# Fitting a nanobody to a helical surface of mixed charge

The target is a NodB homology domain-containing protein from an unclassified Candidatus Omnitrophota bacterium, and the binder is a nanobody of 112 residues. NodB homology domains are best known from enzymes that remove acetyl groups from carbohydrates.

The site poses a mixed chemical problem. Most of it is helical, and target lysines (Lys164, Lys181, Lys197) lie among target acids (Asp155, Asp185, Asp196). Between them is a modest greasy surface formed by Ala188, Val189, Pro192 and Tyr193. A binder has to cover the greasy part while matching charges and polar groups around it.

All structures and outcomes here were computed, and none was measured in a laboratory. Residues are numbered sequentially along each chain shown.

Target sequence: MLLKKILQFCLGNRLIYRMNCNEKVVALTFDDGPNAQYTEKILDVLNVNEVKATFFLVGDQVEKNKVIAQRIVGQGHCIGSHTVDHRGFGLLSLSEKQIQIEKGIKVLKDSLGVSTRLFRPPQGCLSIGHILYCLKKGITTAMWSLDSMDYKLKDSNWIISRIKDQTIKNGDIILFHDDNKATLDALAVIIPYLQDKGFGFRTIEEMM

Starting nanobody: EVQLVESGGGLVQAGGSLRLSCVASGIISSKNTLAWYRQPPGNERDWVATISSRTTNYADSVKGRFTVSRDNAKNTLYLQMNSLEPEDTATYYCWDVDNDIWGQGTLVTVSS

Computed backbone of the complex, before any changes:
């Protein structure tokens, strides 16, 4: 708690877990995409509900699914880098971490024409070295304040219940993965639910 | 305590239609999010449709064939099911998402 608060104070908007705002908004975020089977279906749900989200894209997946990645951008969603290949980030040397961050951002620029300043480490693995590197480069490390546990919870109603049980707060950044049906189904319930509770939806860039 | 009771299930031939009802024993706010789920025999419970004060959402497998609606004066949620297929065979449940209350289910069997 105290160390986390000191780091957030010193880093400002360069290491974020929750958006610091009193406005009743949340950020939906998706890791590991684009996914050939589910990402476009998730985009359809976002469109029907008239919301924008943030996608942390894996460079190799962008190259495999370029048309889907272009659709994410074309529909007005925010993107960030989730490395090039999603290797175990905590096991990488500092130089390897820097390469993964830089190449991931470069793939997004080359493939999509987007110069993102957002990065999310695989598996949430933070290190002082990568945080200082991102700070120097003006790259924001975006974590989350709410974990949907969608990769473990294979039923959408369990994902919805987990999110409800954590008591959603203004500025929450909610972690999902756009690679499974349970997440797709959960979004079609939780988005209208939150709208009826008065929550708006913003991209991370909009909330910065 | 509010209870939800589904009705309208039954046996229907492929291509046919059914209308399911979910009646609440008490008042449900027009701001509550309500959903239909279904559980095919031997399978997990799948989301079918959601209705809120603002939007409706449908699973891809039912889009264009199913319509969710609500009558707030009657505290009733409906699911109109058209062009039924054998794959629609399931026990259908209604769910009040806000209150976390499930109905007991109604069986729909679609024969080929």
């Amino acid at each position: 708690m105290l160390l986390k608060k000191i780091l957030q104070f010193c880093l400002g908007n360069r290491l974020i877990y929750r958006m610091n705002c009193n406005e009743k908004v949340v950020a939906l975020t998706f890791d590991d995409g684009p996914n050939a089977q589910y990402t476009e279906k998730i985009l359809d749900v976002l469109n029907v509900n008239e919301v924008k989200a943030t996608f942390f894209l894996v460079g190799d997946q962008v190259e495999k699914n370029k048309v889907i990645a272009q659709r994410i951008v074309g529909q007005g969603h925010c993107i960030g880098s989730h490395t090039v290949d999603h290797r175990g980030f905590g096991l990488l040397s500092l130089s390897e971490k820097q390469i993964q961050i830089e190449k991931g951002i470069k793939v997004l620029k080359d493939s999509l024409g987007v110069s993102t300043r957002l990065f999310r480490p695989p598996q949430g693995c933070l290190s002082i070295g990568h945080i200082l590197y991102c700070l120097k480069k003006g790259i924001t490390t975006a974590m989350w304040s709410l974990d949907s546990m969608d990769y473990k919870l294979k039923d959408s109603n369990w994902i919805i219940s987990r999110i409800k049980d954590q008591t959603i707060k203004n500025g929450d950044i909610i972690l999902f993965h756009d690679d499974n049906k349970a997440t797709l189904d959960a979004l079609a319930v939780i988005i209208p639910y939150l709208q009826d509770k008065g929550f708006g939806f913003r991209t991370i860039e909009e909330m910065m | 305590e509010v209870q939800l009771v589904e009705s309208g299930g039954g046996l229907v031939q492929a291509g046919g239609s059914l209308r399911l009802s979910c009646v609440a024993s008490g008042i449900i706010s027009s701001k509550n999010t309500l959903a239909w789920y279904r559980q095919p025999p031997g399978n997990e419970r799948d989301w079918v449709a959601t209705i809120s004060s603002r939007t409706t959402n449908y699973a891809d497998s039912v889009k264009g064939r199913f319509t969710v609606s609500r009558d707030n004066a009657k505290n009733t949620l409906y699911l109109q099911m058209n062009s039924l297929e054998p794959e629609d065979t399931a026990t259908y449940y209604c769910w009040d998402v806000d209150n976390d209350i499930w109905g007991q289910g109604t069986l729909v069997t679609v024969s080929s």

In the starting model, binder Trp47 and Trp95 cover greasy target surface, Asp98 pairs with target Lys197, and the second binding loop (CDR2) reaches target Asn49, Pro192 and Asp196. Each design below is compared with the working design, the best one so far.

## 1. Thr55Gly

With the starting nanobody as the baseline, Thr55Gly was predicted to keep affinity at about the same level. The working design stayed as it was.

Thr55, in CDR2, hydrogen-bonded to target Asn49, and glycine has no side chain to replace that bond. Nearby contacts from Thr50, Ser52 and Ser53 also dropped out of the model, while Glu44 gained one with target Asp155. Those losses would suggest a weaker binder, so the contacts don't explain the even result.

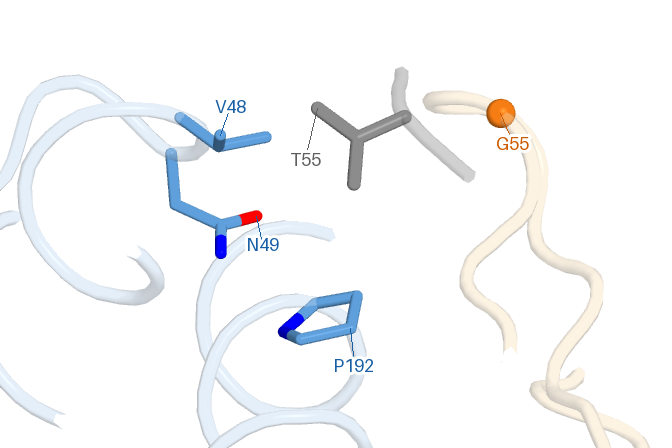
Close-up of Thr55Gly near target Val48, Asn49 and Pro192, with the old side chain in gray, the new one in orange and the target's residues in blue. The close-ups each come from a single predicted structure, whose polar contacts are dashed; the text counts only contacts that most of the models share.

## 2. Ser52Gly

What Ser52Gly did to predicted binding, relative to the working design, was reduce it by a large margin. The substitution was not kept.

Ser52 is a CDR2 residue that rested against target Pro192. With glycine there, the model no longer settled on a trustworthy placement, so no new contacts can be read. The loss of serine's small side chain, which also leaves the loop more flexible, may be responsible.

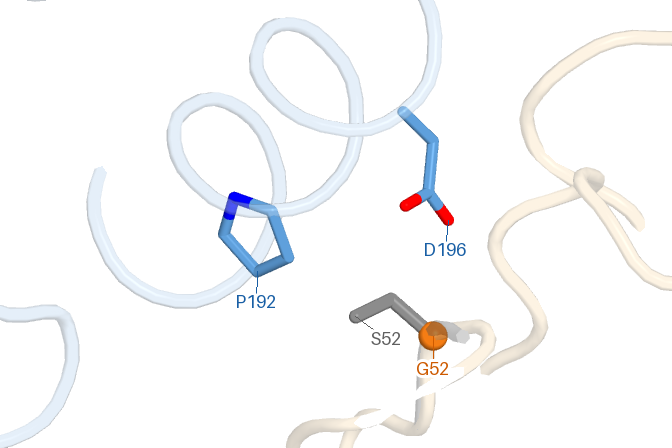
Close-up of Ser52Gly, laid onto the earlier design's pose, with target Pro192 and Asp196.

## 3. Lys31Asn

The predicted affinity of the Lys31Asn variant exceeded that of the working design. Asn31 was carried forward.

Position 31 lies in the first binding loop (CDR1), at the edge of the interface. Both the old lysine and the new asparagine made only marginal contact with target Asp196. Swapping a positive charge for a neutral side chain beside an acid would not obviously help, and the contacts leave the gain unexplained.

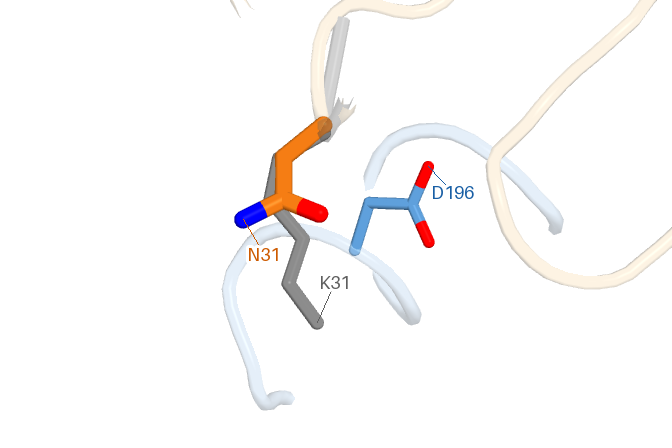
Close-up of Lys31Asn near target Asp196.

## 4. Ser52Tyr

Ser52Tyr was likely a severe setback, according to the prediction. The working design, now with Asn31, was unchanged.

The serine lay against target Pro192, a surface that an aromatic ring might in principle cover well. Instead, the binder lost its confident placement. Tyrosine is far bulkier than serine, and the likeliest reading is that this part of CDR2 lacks room for it.

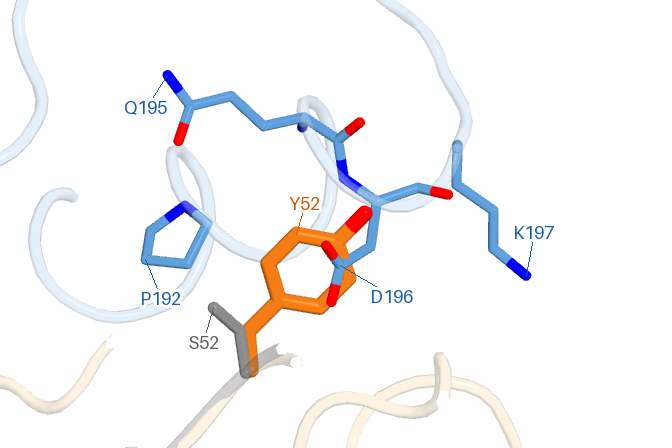
Close-up of Ser52Tyr, laid onto the earlier design's pose, with target Pro192, Gln195, Asp196 and Lys197.

## 5. Asn31Arg

When Asn31Arg was put into the binder, predicted affinity for the target fell. Asn31 stayed.

Arginine restored a positive charge at this CDR1 position, close to target Asp196. An attraction might have been expected, yet the modelled arginine grazed that acid no more firmly than asparagine had. It formed no salt bridge, so the added charge and length had no visible payoff.

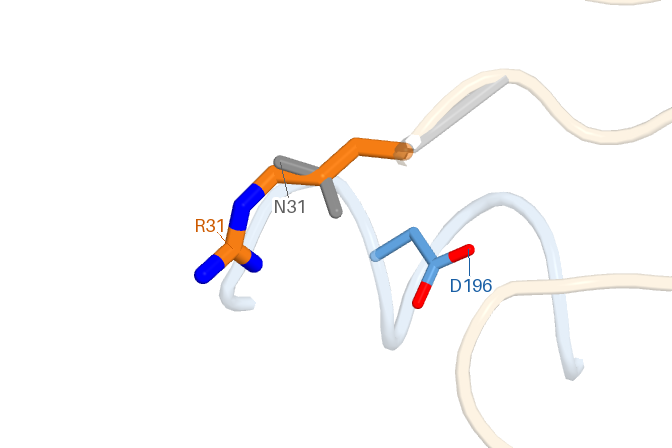
Close-up of Asn31Arg near target Asp196.

## 6. Thr33Ser

The binder was changed by Thr33Ser, and what followed for predicted binding was severe impairment. Thr33 was retained.

Thr33, in CDR1, packed against target Tyr193. Serine keeps the hydroxyl but lacks threonine's methyl group, and the model could not place the variant with confidence. Losing that bit of greasy bulk beside an aromatic residue is a plausible cause, though a small one for so large a drop.

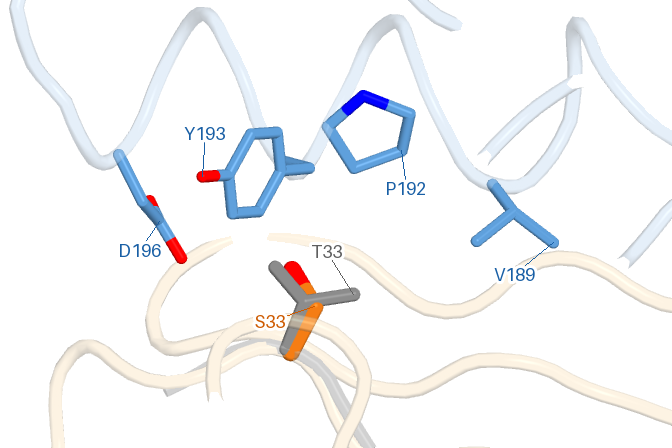
Close-up of Thr33Ser, laid onto the earlier design's pose, with target Val189, Pro192, Tyr193 and Asp196.

## 7. Ser52Gly, with Asn31 in place

With the Asn31 design as the baseline, Ser52Gly was again predicted to lower affinity greatly. Ser52 remained.

This time the model did give a placement, but a different one: Gly52 lay at the margin of target Asp165 rather than against Pro192. The serine may therefore help hold the binder in its original position, an inference that agrees with the earlier glycine result.

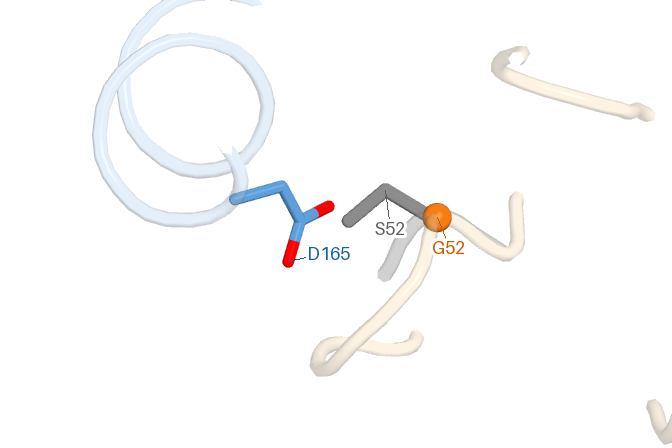
Close-up of Ser52Gly near target Asp165, with the old binder laid onto the new pose.

## 8. Ser53Arg

What Ser53Arg did to predicted binding, relative to the working design, was reduce it drastically. The substitution was dropped.

Ser53, in CDR2, held target Asp196 through its backbone and through a further hydrogen bond. Arginine might seem a natural partner for an acid, but no confident placement survived. Its length probably disturbed a close contact that suited a small residue.

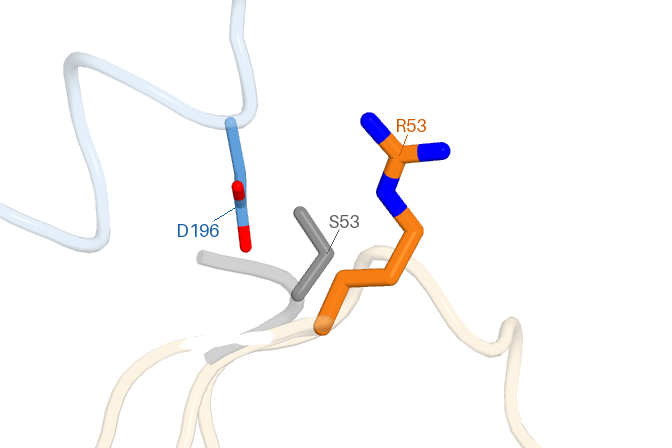
Close-up of Ser53Arg, laid onto the earlier design's pose, with target Asp196.

## 9. Ser53Gly

The predicted affinity of the Ser53Gly variant trailed far behind that of the working design, so Ser53 was kept.

Glycine still has a backbone that could bond to target Asp196, but it has no hydroxyl. Here too the model found no placement it could trust. The serine side chain itself therefore seems to matter, and not just the path of the loop.

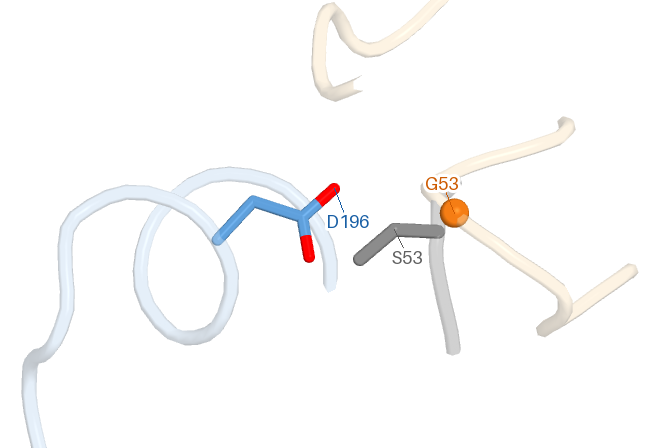
Close-up of Ser53Gly, laid onto the earlier design's pose, with target Asp196.

## 10. Asp100Leu

Asp100Leu was likely an improvement, by the model's ranking. Leu100 joined Asn31 in the working design.

Asp100, in the third binding loop (CDR3), made slight contact with target Ser161 and Lys164. Leucine packed against Lys164, whose long chain has a greasy stretch. Meanwhile, Thr55 and Asn57 lost their hydrogen bonds to target Asn49. Removing the acid may have helped, although an acid near a lysine is usually welcome, so the cause remains uncertain.

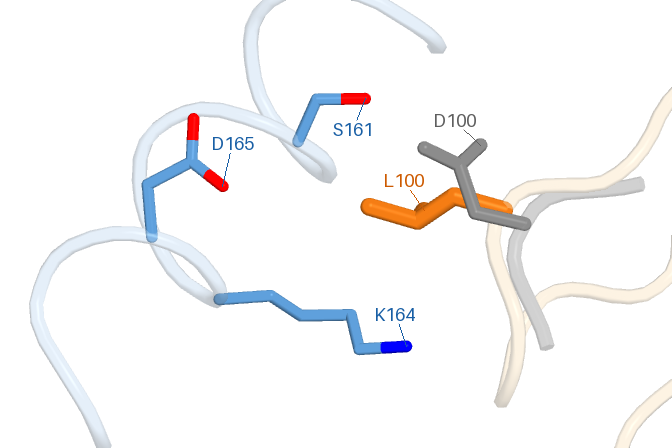
Close-up of Asp100Leu near target Ser161, Lys164 and Asp165.

## 11. Ser52Lys

When Ser52Lys was put into the binder, predicted affinity for the target fell steeply. Ser52 stayed.

In the current model, Ser52 only skimmed target Pro192 and Asp196. Lysine could in principle pair with that acid, yet the confident placement was lost. A long side chain seems poorly accommodated here, even one with a favorable charge.

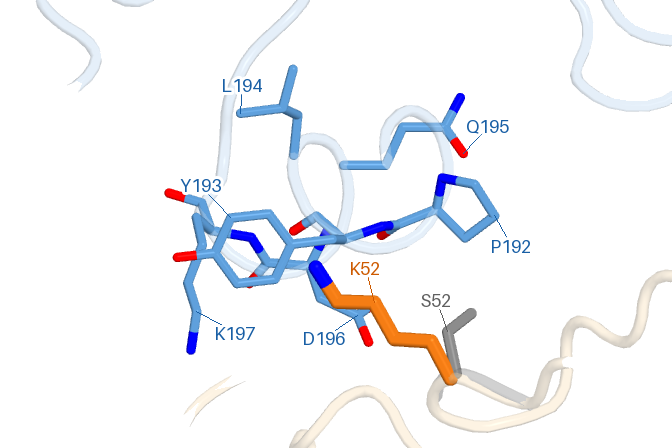
Close-up of Ser52Lys, laid onto the earlier design's pose, with target Pro192, Tyr193, Leu194, Gln195, Asp196 and Lys197.

## 12. Asn31Gly

The binder was changed by Asn31Gly, with no clear net effect on predicted binding. Asn31 was left in place.

Glycine removed the whole side chain, and the position still only brushed target Asp196. Asparagine's amide therefore appears to contribute little of its own. At this CDR1 position, both neutral residues ranked above the positively charged ones.

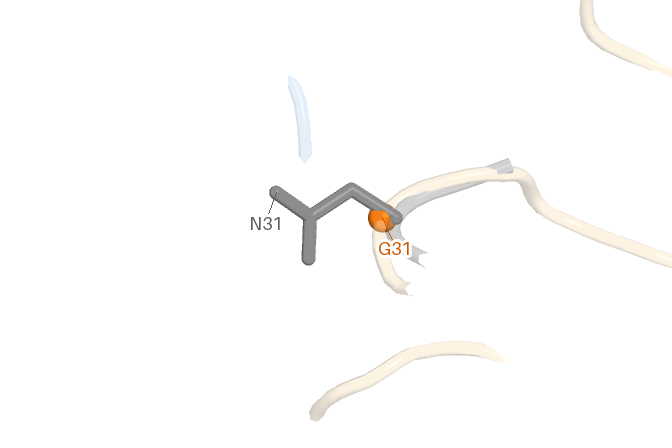
Close-up of Asn31Gly, where no target residue is close enough to be drawn.

## 13. Ser52Phe

With the Asn31 and Leu100 design as the baseline, Ser52Phe was predicted to lower affinity severely. It was not adopted.

Phenylalanine offered a greasy ring near target Pro192, without tyrosine's hydroxyl. The model again lost its confident placement. Bulk is the likely obstacle, since a polar ring and a purely greasy one both failed at this position.

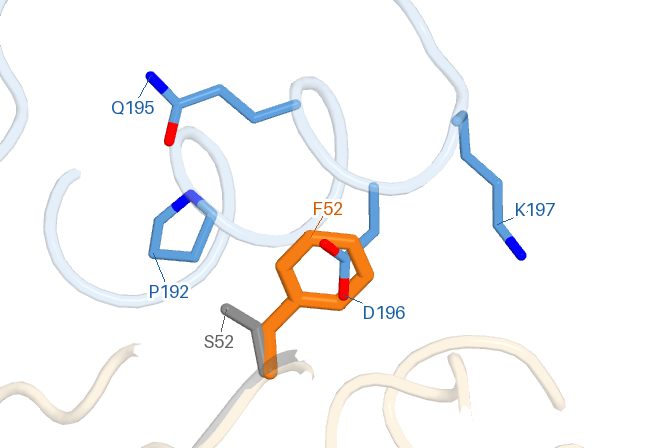
Close-up of Ser52Phe, laid onto the earlier design's pose, with target Pro192, Gln195, Asp196 and Lys197.

## 14. Asn57Gln

What Asn57Gln did to predicted binding, relative to the working design, was improve it. Gln57 was carried forward with Asn31 and Leu100.

Asn57, in CDR2, had been hydrogen-bonding to the backbone of target Ala188. Glutamine bonded to target Asn49 instead and packed on Ala188, while neighboring Thr55 moved onto Pro192. Glutamine has the same amide on a longer chain, and that extra reach probably let it serve both target residues.

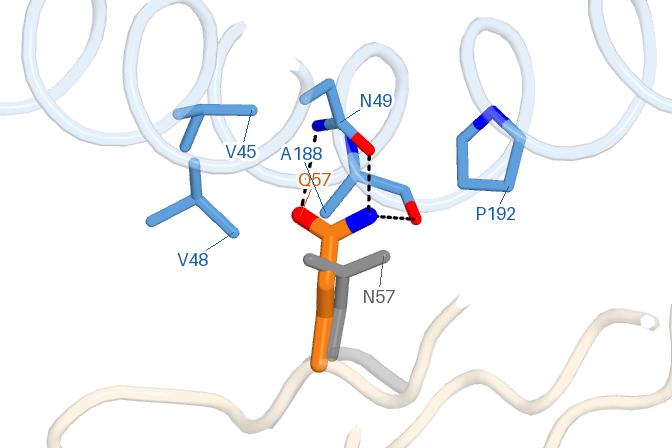
Close-up of Asn57Gln near target Val45, Val48, Asn49, Ala188 and Pro192.

## 15. Thr33His

The predicted affinity of the Thr33His variant trailed far behind that of the working design. Thr33 stayed.

Histidine brought a ring to a CDR1 position facing target Tyr193, where stacking might be imagined. The model instead lost confidence in the placement. Since the smaller serine had failed as well, threonine's size appears to suit this spot closely.

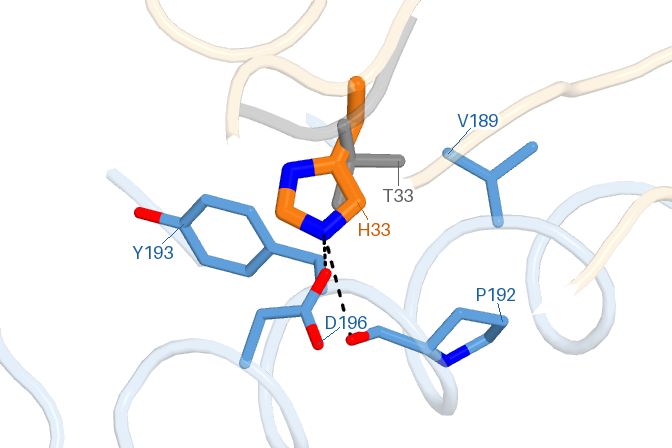
Close-up of Thr33His with target Val189, Pro192, Tyr193 and Asp196.

## 16. Leu100Asn

Leu100Asn was likely a wash, by the model's ranking, and Leu100 was kept.

The shorter, polar asparagine only skirted target Lys164, where leucine had packed. Thr33 gained a hydrogen bond to the backbone of Tyr193, while Thr55 lost Pro192 and Asp98 lost its backbone bond to Lys164. Leucine's greasy packing therefore seems dispensable, which fits the idea that losing the original acid mattered more.

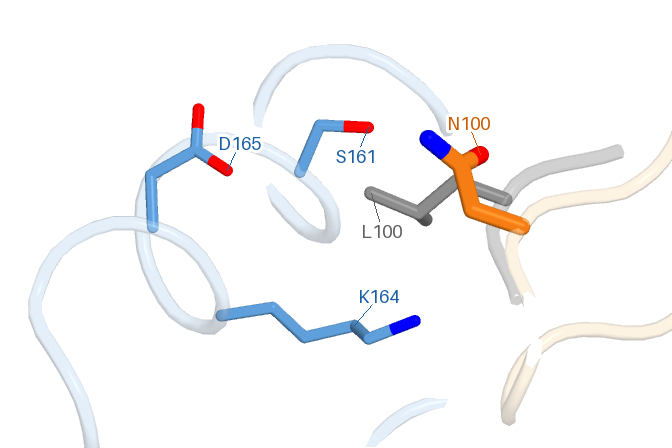
Close-up of Leu100Asn near target Ser161, Lys164 and Asp165.

## 17. Trp95Thr

When Trp95Thr was put into the binder, predicted affinity for the target fell sharply. Trp95 remained.

Trp95, in CDR3, covered target Asn157 and Ile160, whereas threonine made no lasting contact with the target. Thr33 gained a hydrogen bond to Asp196, but Trp47 lost its packing on Val189 and Thr55 its packing on Pro192. The loss of a broad aromatic surface is the simplest explanation.

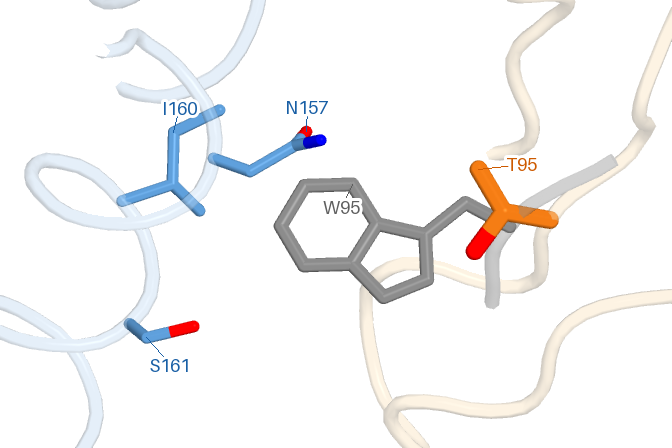
Close-up of Trp95Thr near target Asn157, Ile160 and Ser161.

## 18. Gln57Asp

The binder was changed by Gln57Asp, and severe impairment of predicted binding followed. Gln57 stayed.

Gln57 had been bonding to target Asn49 and packing on Ala188. Aspartate is shorter and negatively charged, and the model could not place it confidently. The original asparagine was just as short and still gave a readable interface, so the charge is the likelier problem.

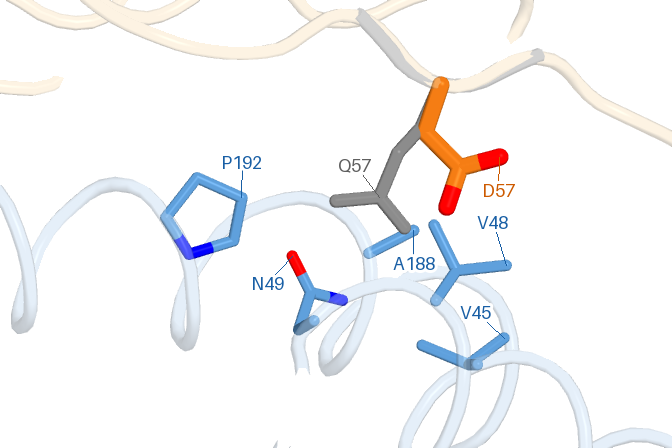
Close-up of Gln57Asp, laid onto the earlier design's pose, with target Val45, Val48, Asn49, Ala188 and Pro192.

## The final design

The overall best design carries Lys31Asn, Asp100Leu and Asn57Gln. It was predicted to bind far better than the starting nanobody, with a confident modelled interface.

Final nanobody: EVQLVESGGGLVQAGGSLRLSCVASGIISSNNTLAWYRQPPGNERDWVATISSRTTQYADSVKGRFTVSRDNAKNTLYLQMNSLEPEDTATYYCWDVDNLIWGQGTLVTVSS

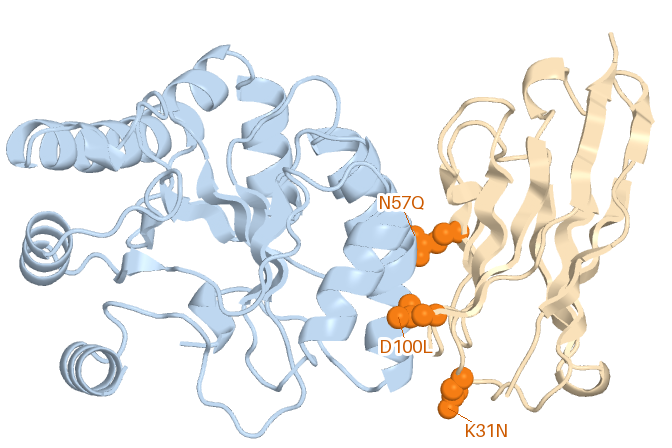
The whole final complex, with the target in pale blue, the binder in pale orange and the side chains that differ from the start as orange spheres.

## What this target wants from a binder

The predictions favor a broad aromatic residue at binder position 95, over target Asn157 and Ile160. Trp47 covers Asp185, Ala188 and Val189 in the final model, and Asp98 pairs with Lys197. Neither was varied, so their importance is only inferred from their contacts.

CDR1 and CDR2 call for restraint. Thr33 fits against target Tyr193, and both a smaller and a larger replacement were predicted to fail. Ser52 tolerated neither glycine nor anything bulky, whether greasy or charged. Ser53 appears to need its small hydroxyl side chain beside Asp196, where arginine's opposite charge brought no rescue.

Position 57 favors a neutral amide, with glutamine's longer reach ahead of asparagine, and an acid is best avoided. Position 100 did better without its acid, and leucine and asparagine ranked about equally. At position 31, neutral residues outranked lysine and arginine, for reasons the contacts don't reveal. Position 55 looks forgiving, though only glycine was tried there, and before the other changes were in place.

The broader lesson is that a nearby opposite charge is not reason enough to add a long charged side chain. On this surface, the predictions favor close fit first, with charge used where the geometry already allows it.